Scientist: This site on a SnoaL-like domain-containing protein from Pseudomonadota mixes aromatic and aliphatic side chains with charges of both signs. How can a nanobody cover the nonpolar surface while still giving the charges partners?

The target sequence is MALFEKLVKSLESNTADDYLELLHPEYVFVRHQSGEEVAKEAWSATVTGMFNAMAEGKLSWSDTRCLYENDDILVYHNIGTFPDGTKESIIAVHTLRDGKIIRTESGATPLNL

The starting nanobody is QVQLVESGGGLVQAGGSLRLACIASGRTFSIRSMAWFRQAPGKEREFVAAISRRTGKTYYGESVKGRFTISRDNAKNTVYLQMNRLKPEDTAVYFCAADTEGFGLFGAPSGFDFWGQGTQVTVSS

A model of the two together, with the target as the first chain:
Amino acid sequence: MALFEKLVKSLESNTADDYLELLHPEYVFVRHQSGEEVAKEAWSATVTGMFNAMAEGKLSWSDTRCLYENDDILVYHNIGTFPDGTKESIIAVHTLRDGKIIRTESGATPLNL
Amino acid sequence: QVQLVESGGGLVQAGGSLRLACIASGRTFSIRSMAWFRQAPGKEREFVAAISRRTGKTYYGESVKGRFTISRDNAKNTVYLQMNRLKPEDTAVYFCAADTEGFGLFGAPSGFDFWGQGTQVTVSS
């Protein structure tokens, strides 16, 4: 199963476990406003909250598409509907190492301001 | 890039009320939500309340629901926490937090990019 397919399937789960398994031990999330790198432990806490919000119907993802994938990189698009009702179009770039995501960089465009 | 300054803390009698304010400055246009957290000595930082800058939707921790009200004044880049029917258990340092990506709306401290230095609230019995 390609990494993109594993990623999409993990977002359909009720828990963060399958998603977190896709992350390299040295994973960082890059905040798109500041460039701050969020280490895996802190990011994992955020993702756990994200999955709880998804289970409650307060967060959802739509229009999820792979834009490019090889052994080194995965680029995808989706639309996030956030708990406050706002939507964003998101492009995410995942740097890969040893079949795992080691770094995520992203940009988000608000759709319903 | 965002600075947060809390005010309004102090000593108050149990059953009383207090109003906290948090003023944001700097790149305030990027703020998605603002929140209050609190930390008592020897305890983990606890979520108190959050408000969306974009929609005004509010969220509360279970221990304060019905007693505390979060509100905003976007023109002044300020959020308020009205604290009513205060209990000794509410004694803590109260921290303001801001989130620029929307991840703070999930309730965890790791979702917030920027933090104030805190203001002390002490509730005497």

Colleague: Numbering sequentially along each chain, the binder's CDR3 meets the nonpolar surface and the target's Arg31, while CDR1 and CDR2 reach the target's Asp84 and Glu88. All structures and effects here are model predictions, untested by experiment. Each candidate is compared with the parent sequence, the best design up to that point.

Scientist: What is your verdict on p.Arg27Thr/p.Arg32Tyr in CDR1: a help, a hindrance, or neither?

Colleague: A large predicted hindrance. In the parent sequence, binder Arg27 hydrogen-bonds to target Gln33, and binder Arg32 hydrogen-bonds to target Thr86 and forms a salt bridge with Glu88. The candidate cannot be placed reliably, so its contacts are unknown, and neither change can be singled out.

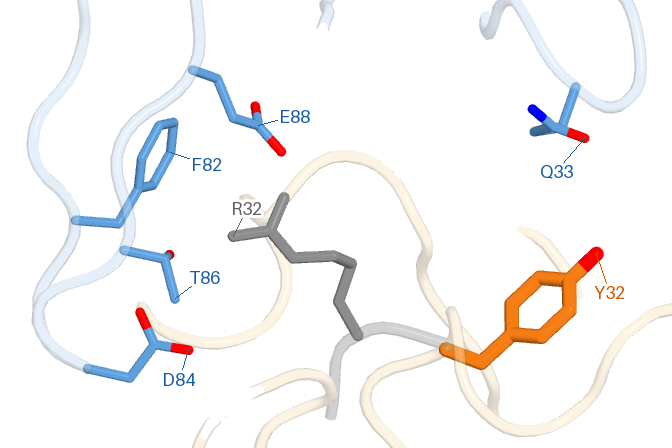
The binder's p.Arg32Tyr near target Gln33, Thr86 and Glu88, with the old side chain gray, the new one orange and target residues blue. The close-ups each come from a single predicted structure, whose polar contacts are dashed; the text counts only contacts that most of the models share.

Scientist: Which way does p.Pro109Glu in CDR3 shift affinity?

Colleague: Neither way; predicted affinity is about unchanged. Neither proline nor glutamate holds a lasting contact with the target, so the new charge apparently finds no partner. We keep the parent sequence.

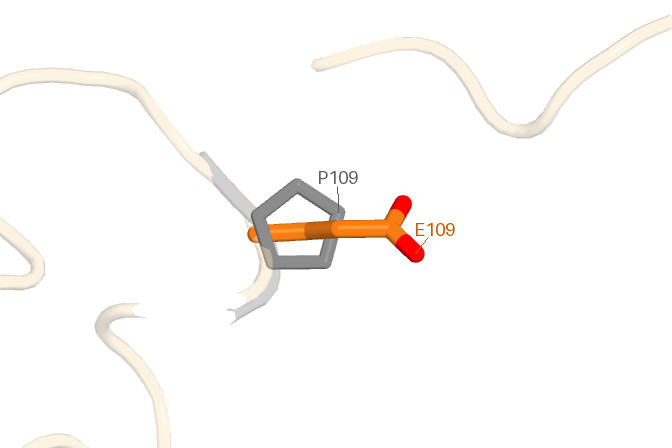
The binder's p.Pro109Glu, with no target residue close enough to be drawn.

Scientist: Categorise p.Ser30Gly in CDR1: affinity-enhancing, affinity-reducing, or affinity-neutral.

Colleague: Affinity-neutral, as modelled. Serine and glycine both just graze target Gln33, suggesting that the hydroxyl contributes little. The parent sequence stays.

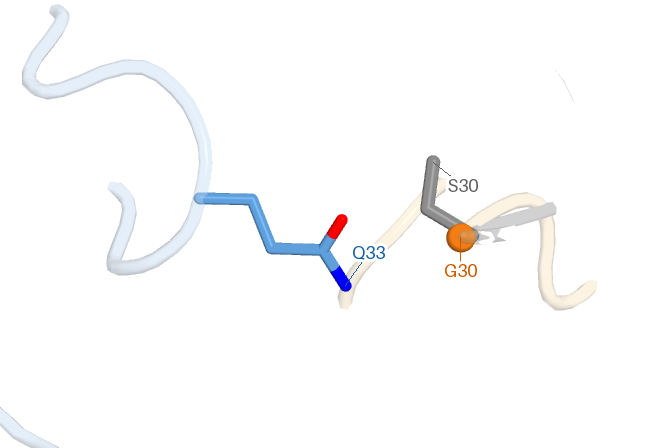
The binder's p.Ser30Gly beside target Gln33.

Scientist: Does p.Arg32Leu/p.Ser52Lys/p.Lys57Met/p.Leu105Met help or hinder?

Colleague: It is predicted to hinder greatly. Binder Leu32 loses the arginine's links to target Thr86 and Glu88. In CDR2, Lys52 trades serine's hydrogen bond to target Asp84 for a salt bridge, and Met57 gives up a hydrogen bond to the target's Pro83 backbone. Binder Met105 shifts from target Pro83 and Asp84 to Phe82 and Pro83. Binder Arg53 also replaces Arg54 at target Glu88, so the new salt bridges may come at the cost of a disturbed CDR2.

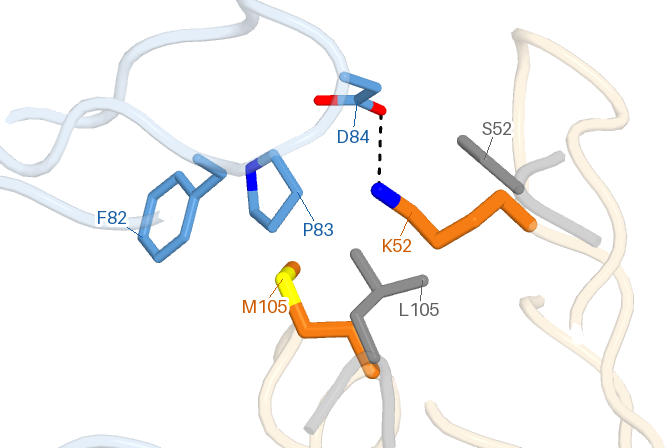
The binder's p.Leu105Met and p.Ser52Lys near target Phe82, Pro83 and Asp84.

Scientist: Predict the direction for p.Arg54Gly/p.Thr55Asp/p.Glu101Gln/p.Phe112Tyr.

Colleague: Downward; affinity likely drops a long way. Binder Gly54 forfeits arginine's salt bridge with target Glu88 and its contacts with Thr86 and Pro110. Binder Asp55 loses a hydrogen bond to the backbone of target Asp84 and sets acid against acid. Binder Gln101 still meets target Arg31 and His32, while binder residue 112 only brushes that arginine either way. Poorer charge matching is a plausible shared cause.

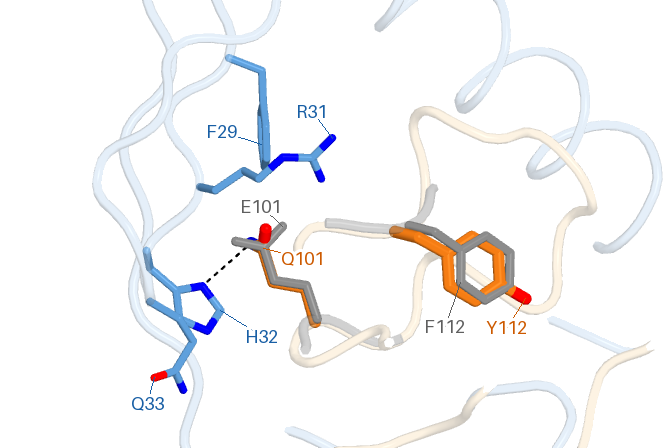
The binder's p.Glu101Gln and p.Phe112Tyr near target Arg31 and His32.

Scientist: How would you classify p.Gly111Ala in CDR3?

Colleague: As affinity-neutral in the predictions. Glycine skims target Arg31 and Thr46, whereas alanine's backbone hydrogen-bonds to Thr46. Binder Phe103 gains contact with target Met50, but binder Thr55 loses its hydrogen bond to target Asp84. These may offset each other, and the change is not kept.

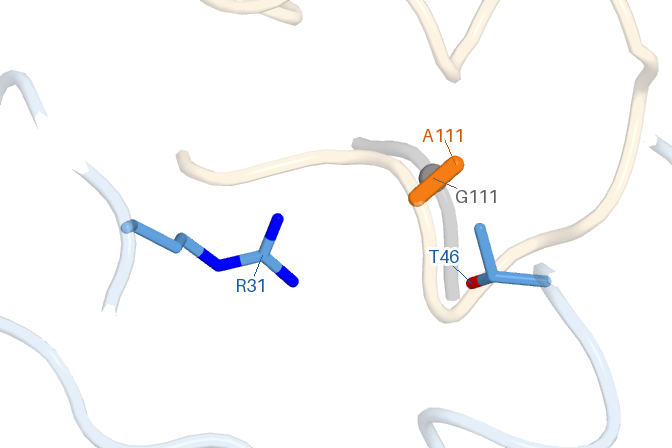
The binder's p.Gly111Ala beside target Arg31 and Thr46.

Scientist: What is your verdict on p.Ser52Gly/p.Leu105Lys?

Colleague: A major hindrance, as modelled. Binder Gly52 lacks the hydroxyl that bonded to target Asp84. Binder Lys105 leaves target Pro83 and Asp84 to lie against Phe82 and pair with Glu88, while binder Arg54 loses its own bridge to Glu88. The lysine seems merely to replace an existing partner, leaving the Asp84 loop less well held.

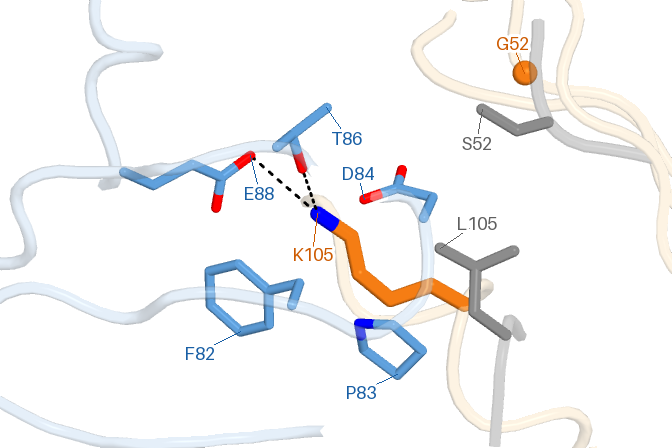
The binder's p.Leu105Lys and p.Ser52Gly near target Phe82, Pro83, Asp84 and Glu88.

Scientist: Where does p.Phe29Ser/p.Arg32Gly in CDR1 move affinity?

Colleague: Upward; affinity likely rises. Binder residue 29 has no stable target contact before or after, and Gly32 surrenders the links to target Thr86 and Glu88. Meanwhile, binder Thr100 and Glu101 gain hydrogen bonds to target Gln33. Smaller CDR1 side chains may let CDR3 settle differently, though the contacts explain this only partly. Arg32 is evidently dispensable in this setting, and this becomes the parent sequence.

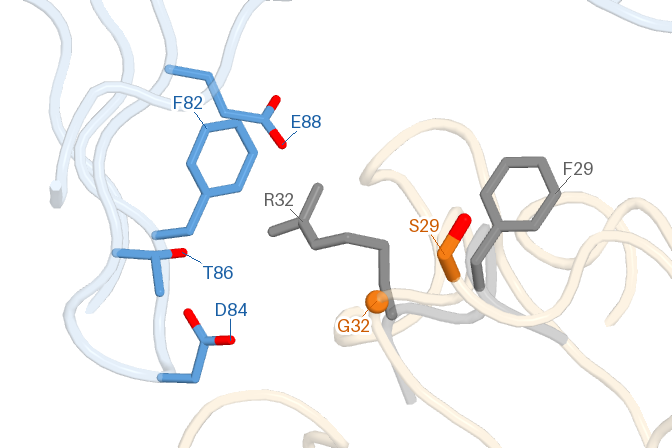
The binder's p.Arg32Gly and p.Phe29Ser, with target Phe82, Asp84, Thr86 and Glu88.

Scientist: Categorise p.Ser30Gly/p.Gly32Arg/p.Leu105Phe/p.Gly107Arg.

Colleague: Strongly affinity-enhancing, by prediction. The restored binder Arg32 hydrogen-bonds to target Thr86 and lies against Glu88 in a salt bridge. Binder Phe105 keeps leucine's contacts with target Pro83 and Asp84 and adds Phe82, plausibly because a broad ring suits an aromatic neighbour beside a proline. Binder Gly30 and Arg107 make no persistent target contact. The credit belongs to the set, and all four changes enter the parent sequence.

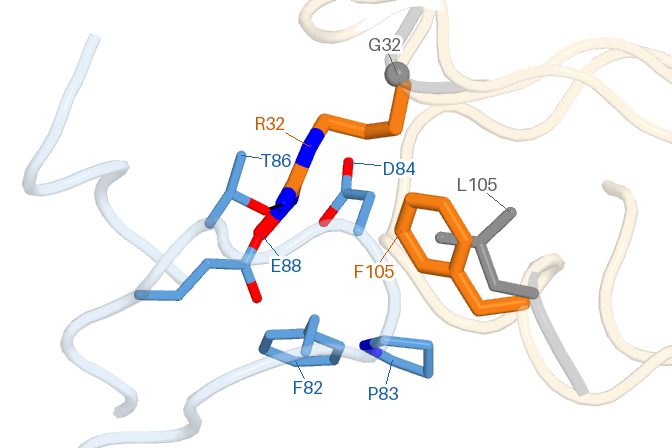
The binder's p.Leu105Phe and p.Gly32Arg near target Phe82, Pro83, Asp84, Thr86 and Glu88.

Scientist: Is p.Arg32Met/p.Glu101Tyr/p.Phe105Arg/p.Ser110Arg a help, a hindrance, or neither?

Colleague: A severe predicted hindrance. It removes the side chains that bridge binder Arg32 to target Glu88 and binder Glu101 to target Arg31. It also puts arginines where binder Phe105 covers target Phe82 and where binder Ser110 nestles against target Ala42 and Trp43. No dependable arrangement of the complex emerges, so the blame cannot be divided.

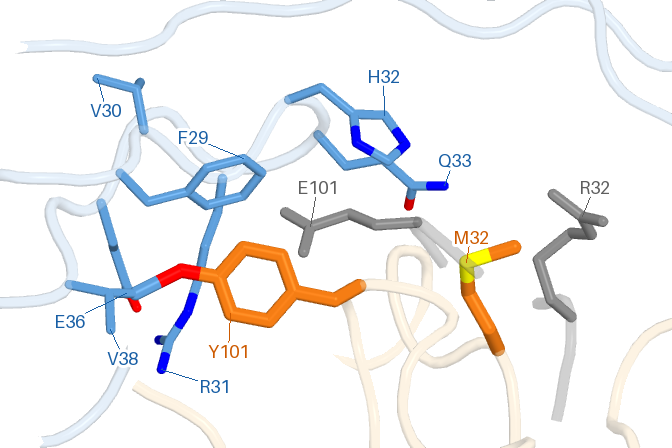
The binder's p.Glu101Tyr and p.Arg32Met, with target residues including Phe29, Arg31, His32 and Gln33.

Scientist: Which direction do you expect for p.Arg32Gly/p.Ser110Ile?

Colleague: Steeply downward in predicted affinity. Glycine removes the binder's bridge from position 32 to target Glu88. Isoleucine replaces a serine hydrogen-bonded to target Thr46 and the Ala42 backbone with a bulkier side chain lacking a hydroxyl. The candidate's placement is too uncertain to read contacts from. Since Gly32 appeared in an earlier improvement, I suspect Ile110, although the background differs.

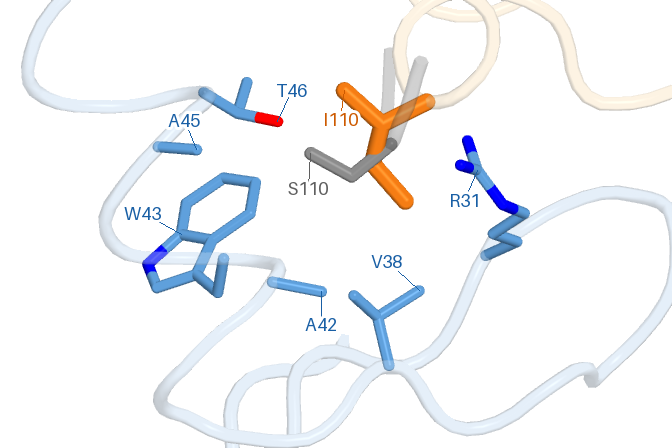
The binder's p.Ser110Ile near target Arg31, Ala42, Trp43 and Thr46.

Scientist: Which category fits p.Glu101Lys in CDR3?

Colleague: Affinity-reducing, by a wide predicted margin. The binder's glutamate forms a salt bridge with target Arg31 and a hydrogen bond to the His32 backbone. Lysine loses both, though it still touches target His32 and bonds to target Ser106. Binder Asp113 picks up a bridge to target Arg31, but that apparently cannot compensate for reversing the charge here.

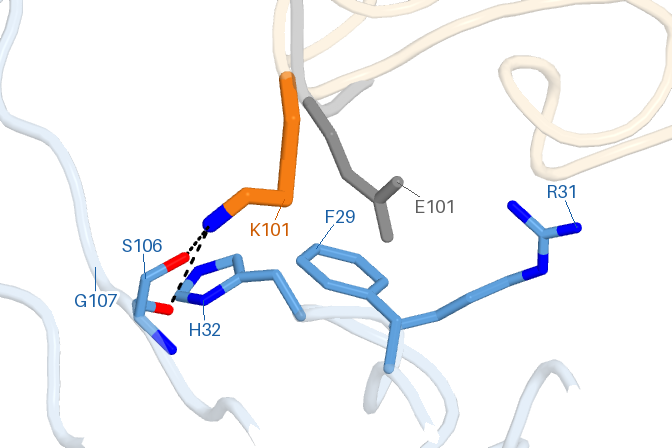
The binder's p.Glu101Lys near target Arg31, His32 and Ser106.

Scientist: Could you give me your verdict on p.Ser110Trp?

Colleague: A large hindrance, as computed. Tryptophan keeps the binder's backbone hydrogen bond to target Arg31 and still touches Ala42, but loses serine's hydrogen bonds to Ala42 and Thr46 and its contact with Trp43. Binder Phe106 also loses contact with target Phe82, and binder Ala108 with target Ala45. I infer that this spot needs a small polar residue for CDR3 to sit close to the helix.

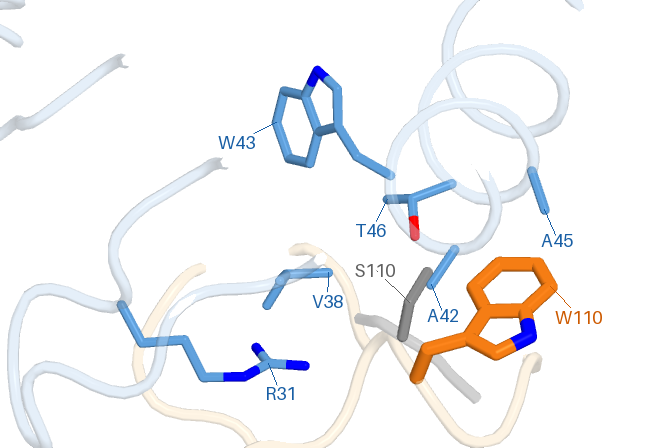
The binder's p.Ser110Trp near target Arg31, Ala42, Trp43 and Thr46.

Scientist: How does p.Glu101Thr shift affinity?

Colleague: Downward; affinity likely falls sharply. The binder's threonine still touches target His32, but loses the hydrogen bond to its backbone and all hold on Arg31. Because a neutral residue also fares poorly, repulsion alone probably does not explain the lysine result. Glutamate's reach and negative charge seem valuable in themselves.

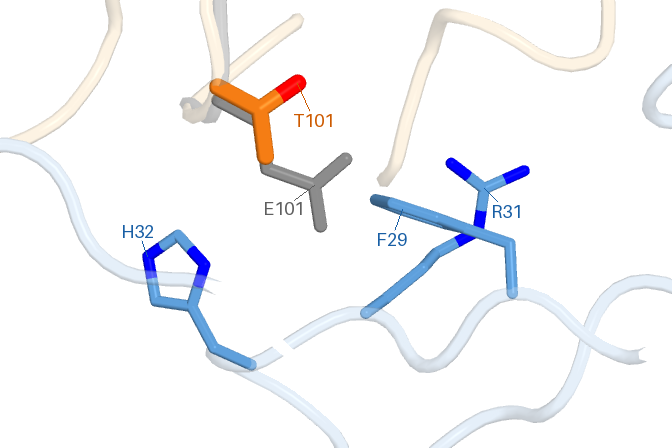
The binder's p.Glu101Thr near target Phe29, Arg31 and His32.

Scientist: Categorise p.Phe105Leu/p.Arg107Gly.

Colleague: Markedly affinity-reducing in the model. This restores two starting CDR3 residues. Binder Leu105 retains target Pro83 and Asp84 but loses Phe82, while binder residue 107 has no lasting contact in either form. The pair therefore matters. The lost aromatic contact is the more visible explanation, but an indirect effect of Arg107 on the loop remains possible.

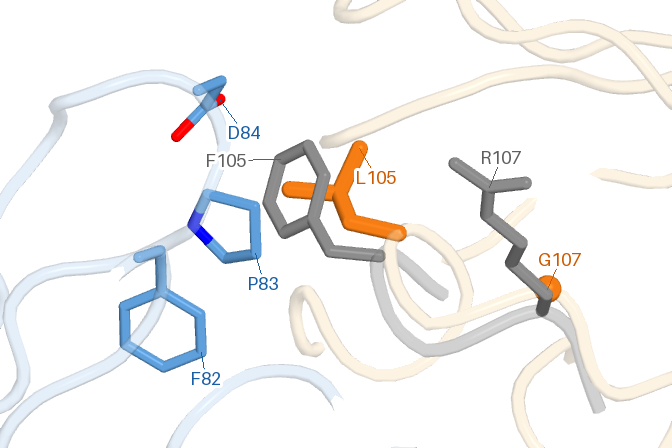
The binder's p.Phe105Leu and p.Arg107Gly, with target Phe82, Pro83 and Asp84.

Scientist: Would p.Arg54Thr/p.Gly102Thr/p.Ala108Trp/p.Ser110Lys help or hinder?

Colleague: The prediction is a serious hindrance. In the parent sequence, binder Arg54 rests against target Thr86, Pro110 and Leu113. Binder Gly102 grazes target Phe82, binder Ala108 touches target Ala45, and binder Ser110 bonds to the same helix. Shortening the arginine while enlarging three small CDR3 residues could spoil the fit, but without a trustworthy structure that remains a guess.

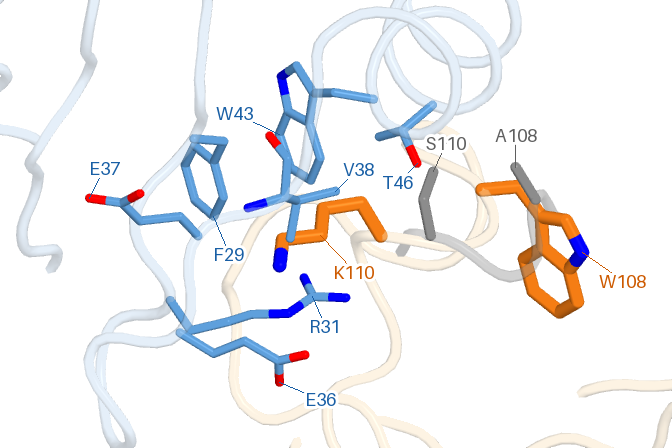
The binder's p.Ser110Lys and p.Ala108Trp, laid onto the parent sequence's pose, with target residues including Arg31, Val38, Trp43 and Thr46.

Scientist: Predict the direction for p.Tyr59Thr/p.Glu101Asp.

Colleague: Downward; affinity likely drops. In CDR2, Thr59 loses tyrosine's faint contact with target Pro83 and Asp84. Binder Asp101 still touches target Arg31 and bonds to the His32 backbone, but the salt bridge disappears. Aspartate has the same charge with one methylene fewer, so insufficient reach is plausible, although Thr59 may contribute.

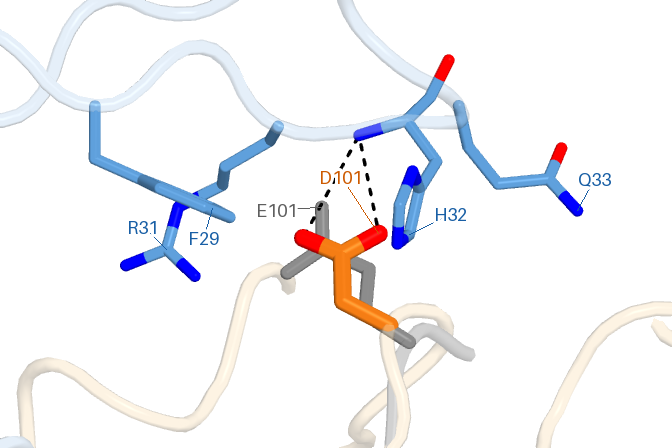
The binder's p.Glu101Asp near target Arg31 and His32.

Scientist: How would you classify p.Tyr59Leu?

Colleague: Affinity-enhancing, according to the model. The binder's tyrosine only skims target Pro83 and Asp84, and leucine makes no sustained contact. Elsewhere, binder Arg32 exchanges its hydrogen bond to target Thr86 for one to the target's Ala108 backbone and gains contact with target Pro110. Binder Arg54 bonds to the target's Leu111 backbone. Any benefit thus appears indirect, and the change is kept.

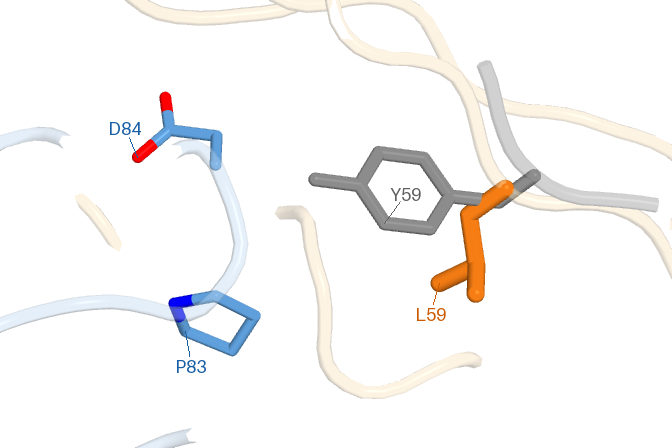
The binder's p.Tyr59Leu near target Pro83 and Asp84.

Scientist: Which design comes out best overall?

Colleague: That one, which is predicted to bind far better than the start. It carries p.Phe29Ser/p.Ser30Gly/p.Tyr59Leu/p.Leu105Phe/p.Gly107Arg, and its interface is modelled with confidence.

Its sequence is QVQLVESGGGLVQAGGSLRLACIASGRTSGIRSMAWFRQAPGKEREFVAAISRRTGKTLYGESVKGRFTISRDNAKNTVYLQMNRLKPEDTAVYFCAADTEGFGFFRAPSGFDFWGQGTQVTVSS

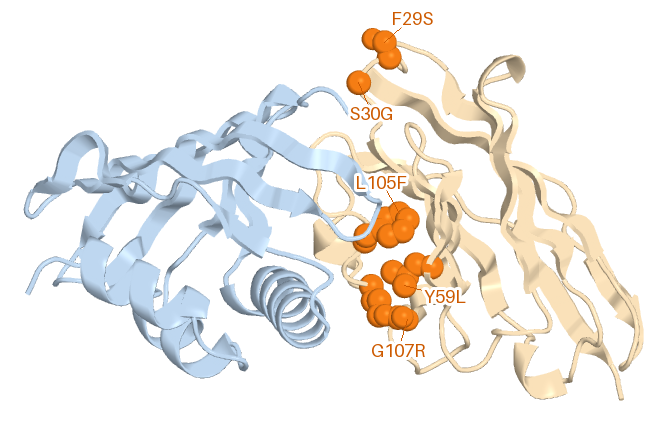
The whole final complex, with the target pale blue, the binder pale orange and side chains that differ from the start as orange spheres.

Scientist: So what does this target want from a binder?

Colleague: The predictions favor an aromatic CDR3 with well-placed polar anchors. Binder Phe103 covers target Phe29, Trp43, Thr46 and Met50, and binder Phe106 spans target Met50, Ala53, Leu59 and Phe82, though no candidate varies either. Binder Phe105 at the target's Pro83 loop is favored together with Arg107. The clearest single-position preferences are binder Glu101, long and acidic, for target Arg31, and binder Ser110, small and hydrogen-bonding, for target Ala42 and Thr46.

With less certainty, they favor binder Ser52 and Thr55 as small polar partners for target Asp84, binder Arg54 along target Thr86 and Leu111, and binder Arg32 at target Glu88, although glycine can serve there in one background. Leucine is preferred to tyrosine at binder position 59. They argue against bulk at binder position 110, a shorter or positive side chain at 101, and trading established contacts for a new salt bridge.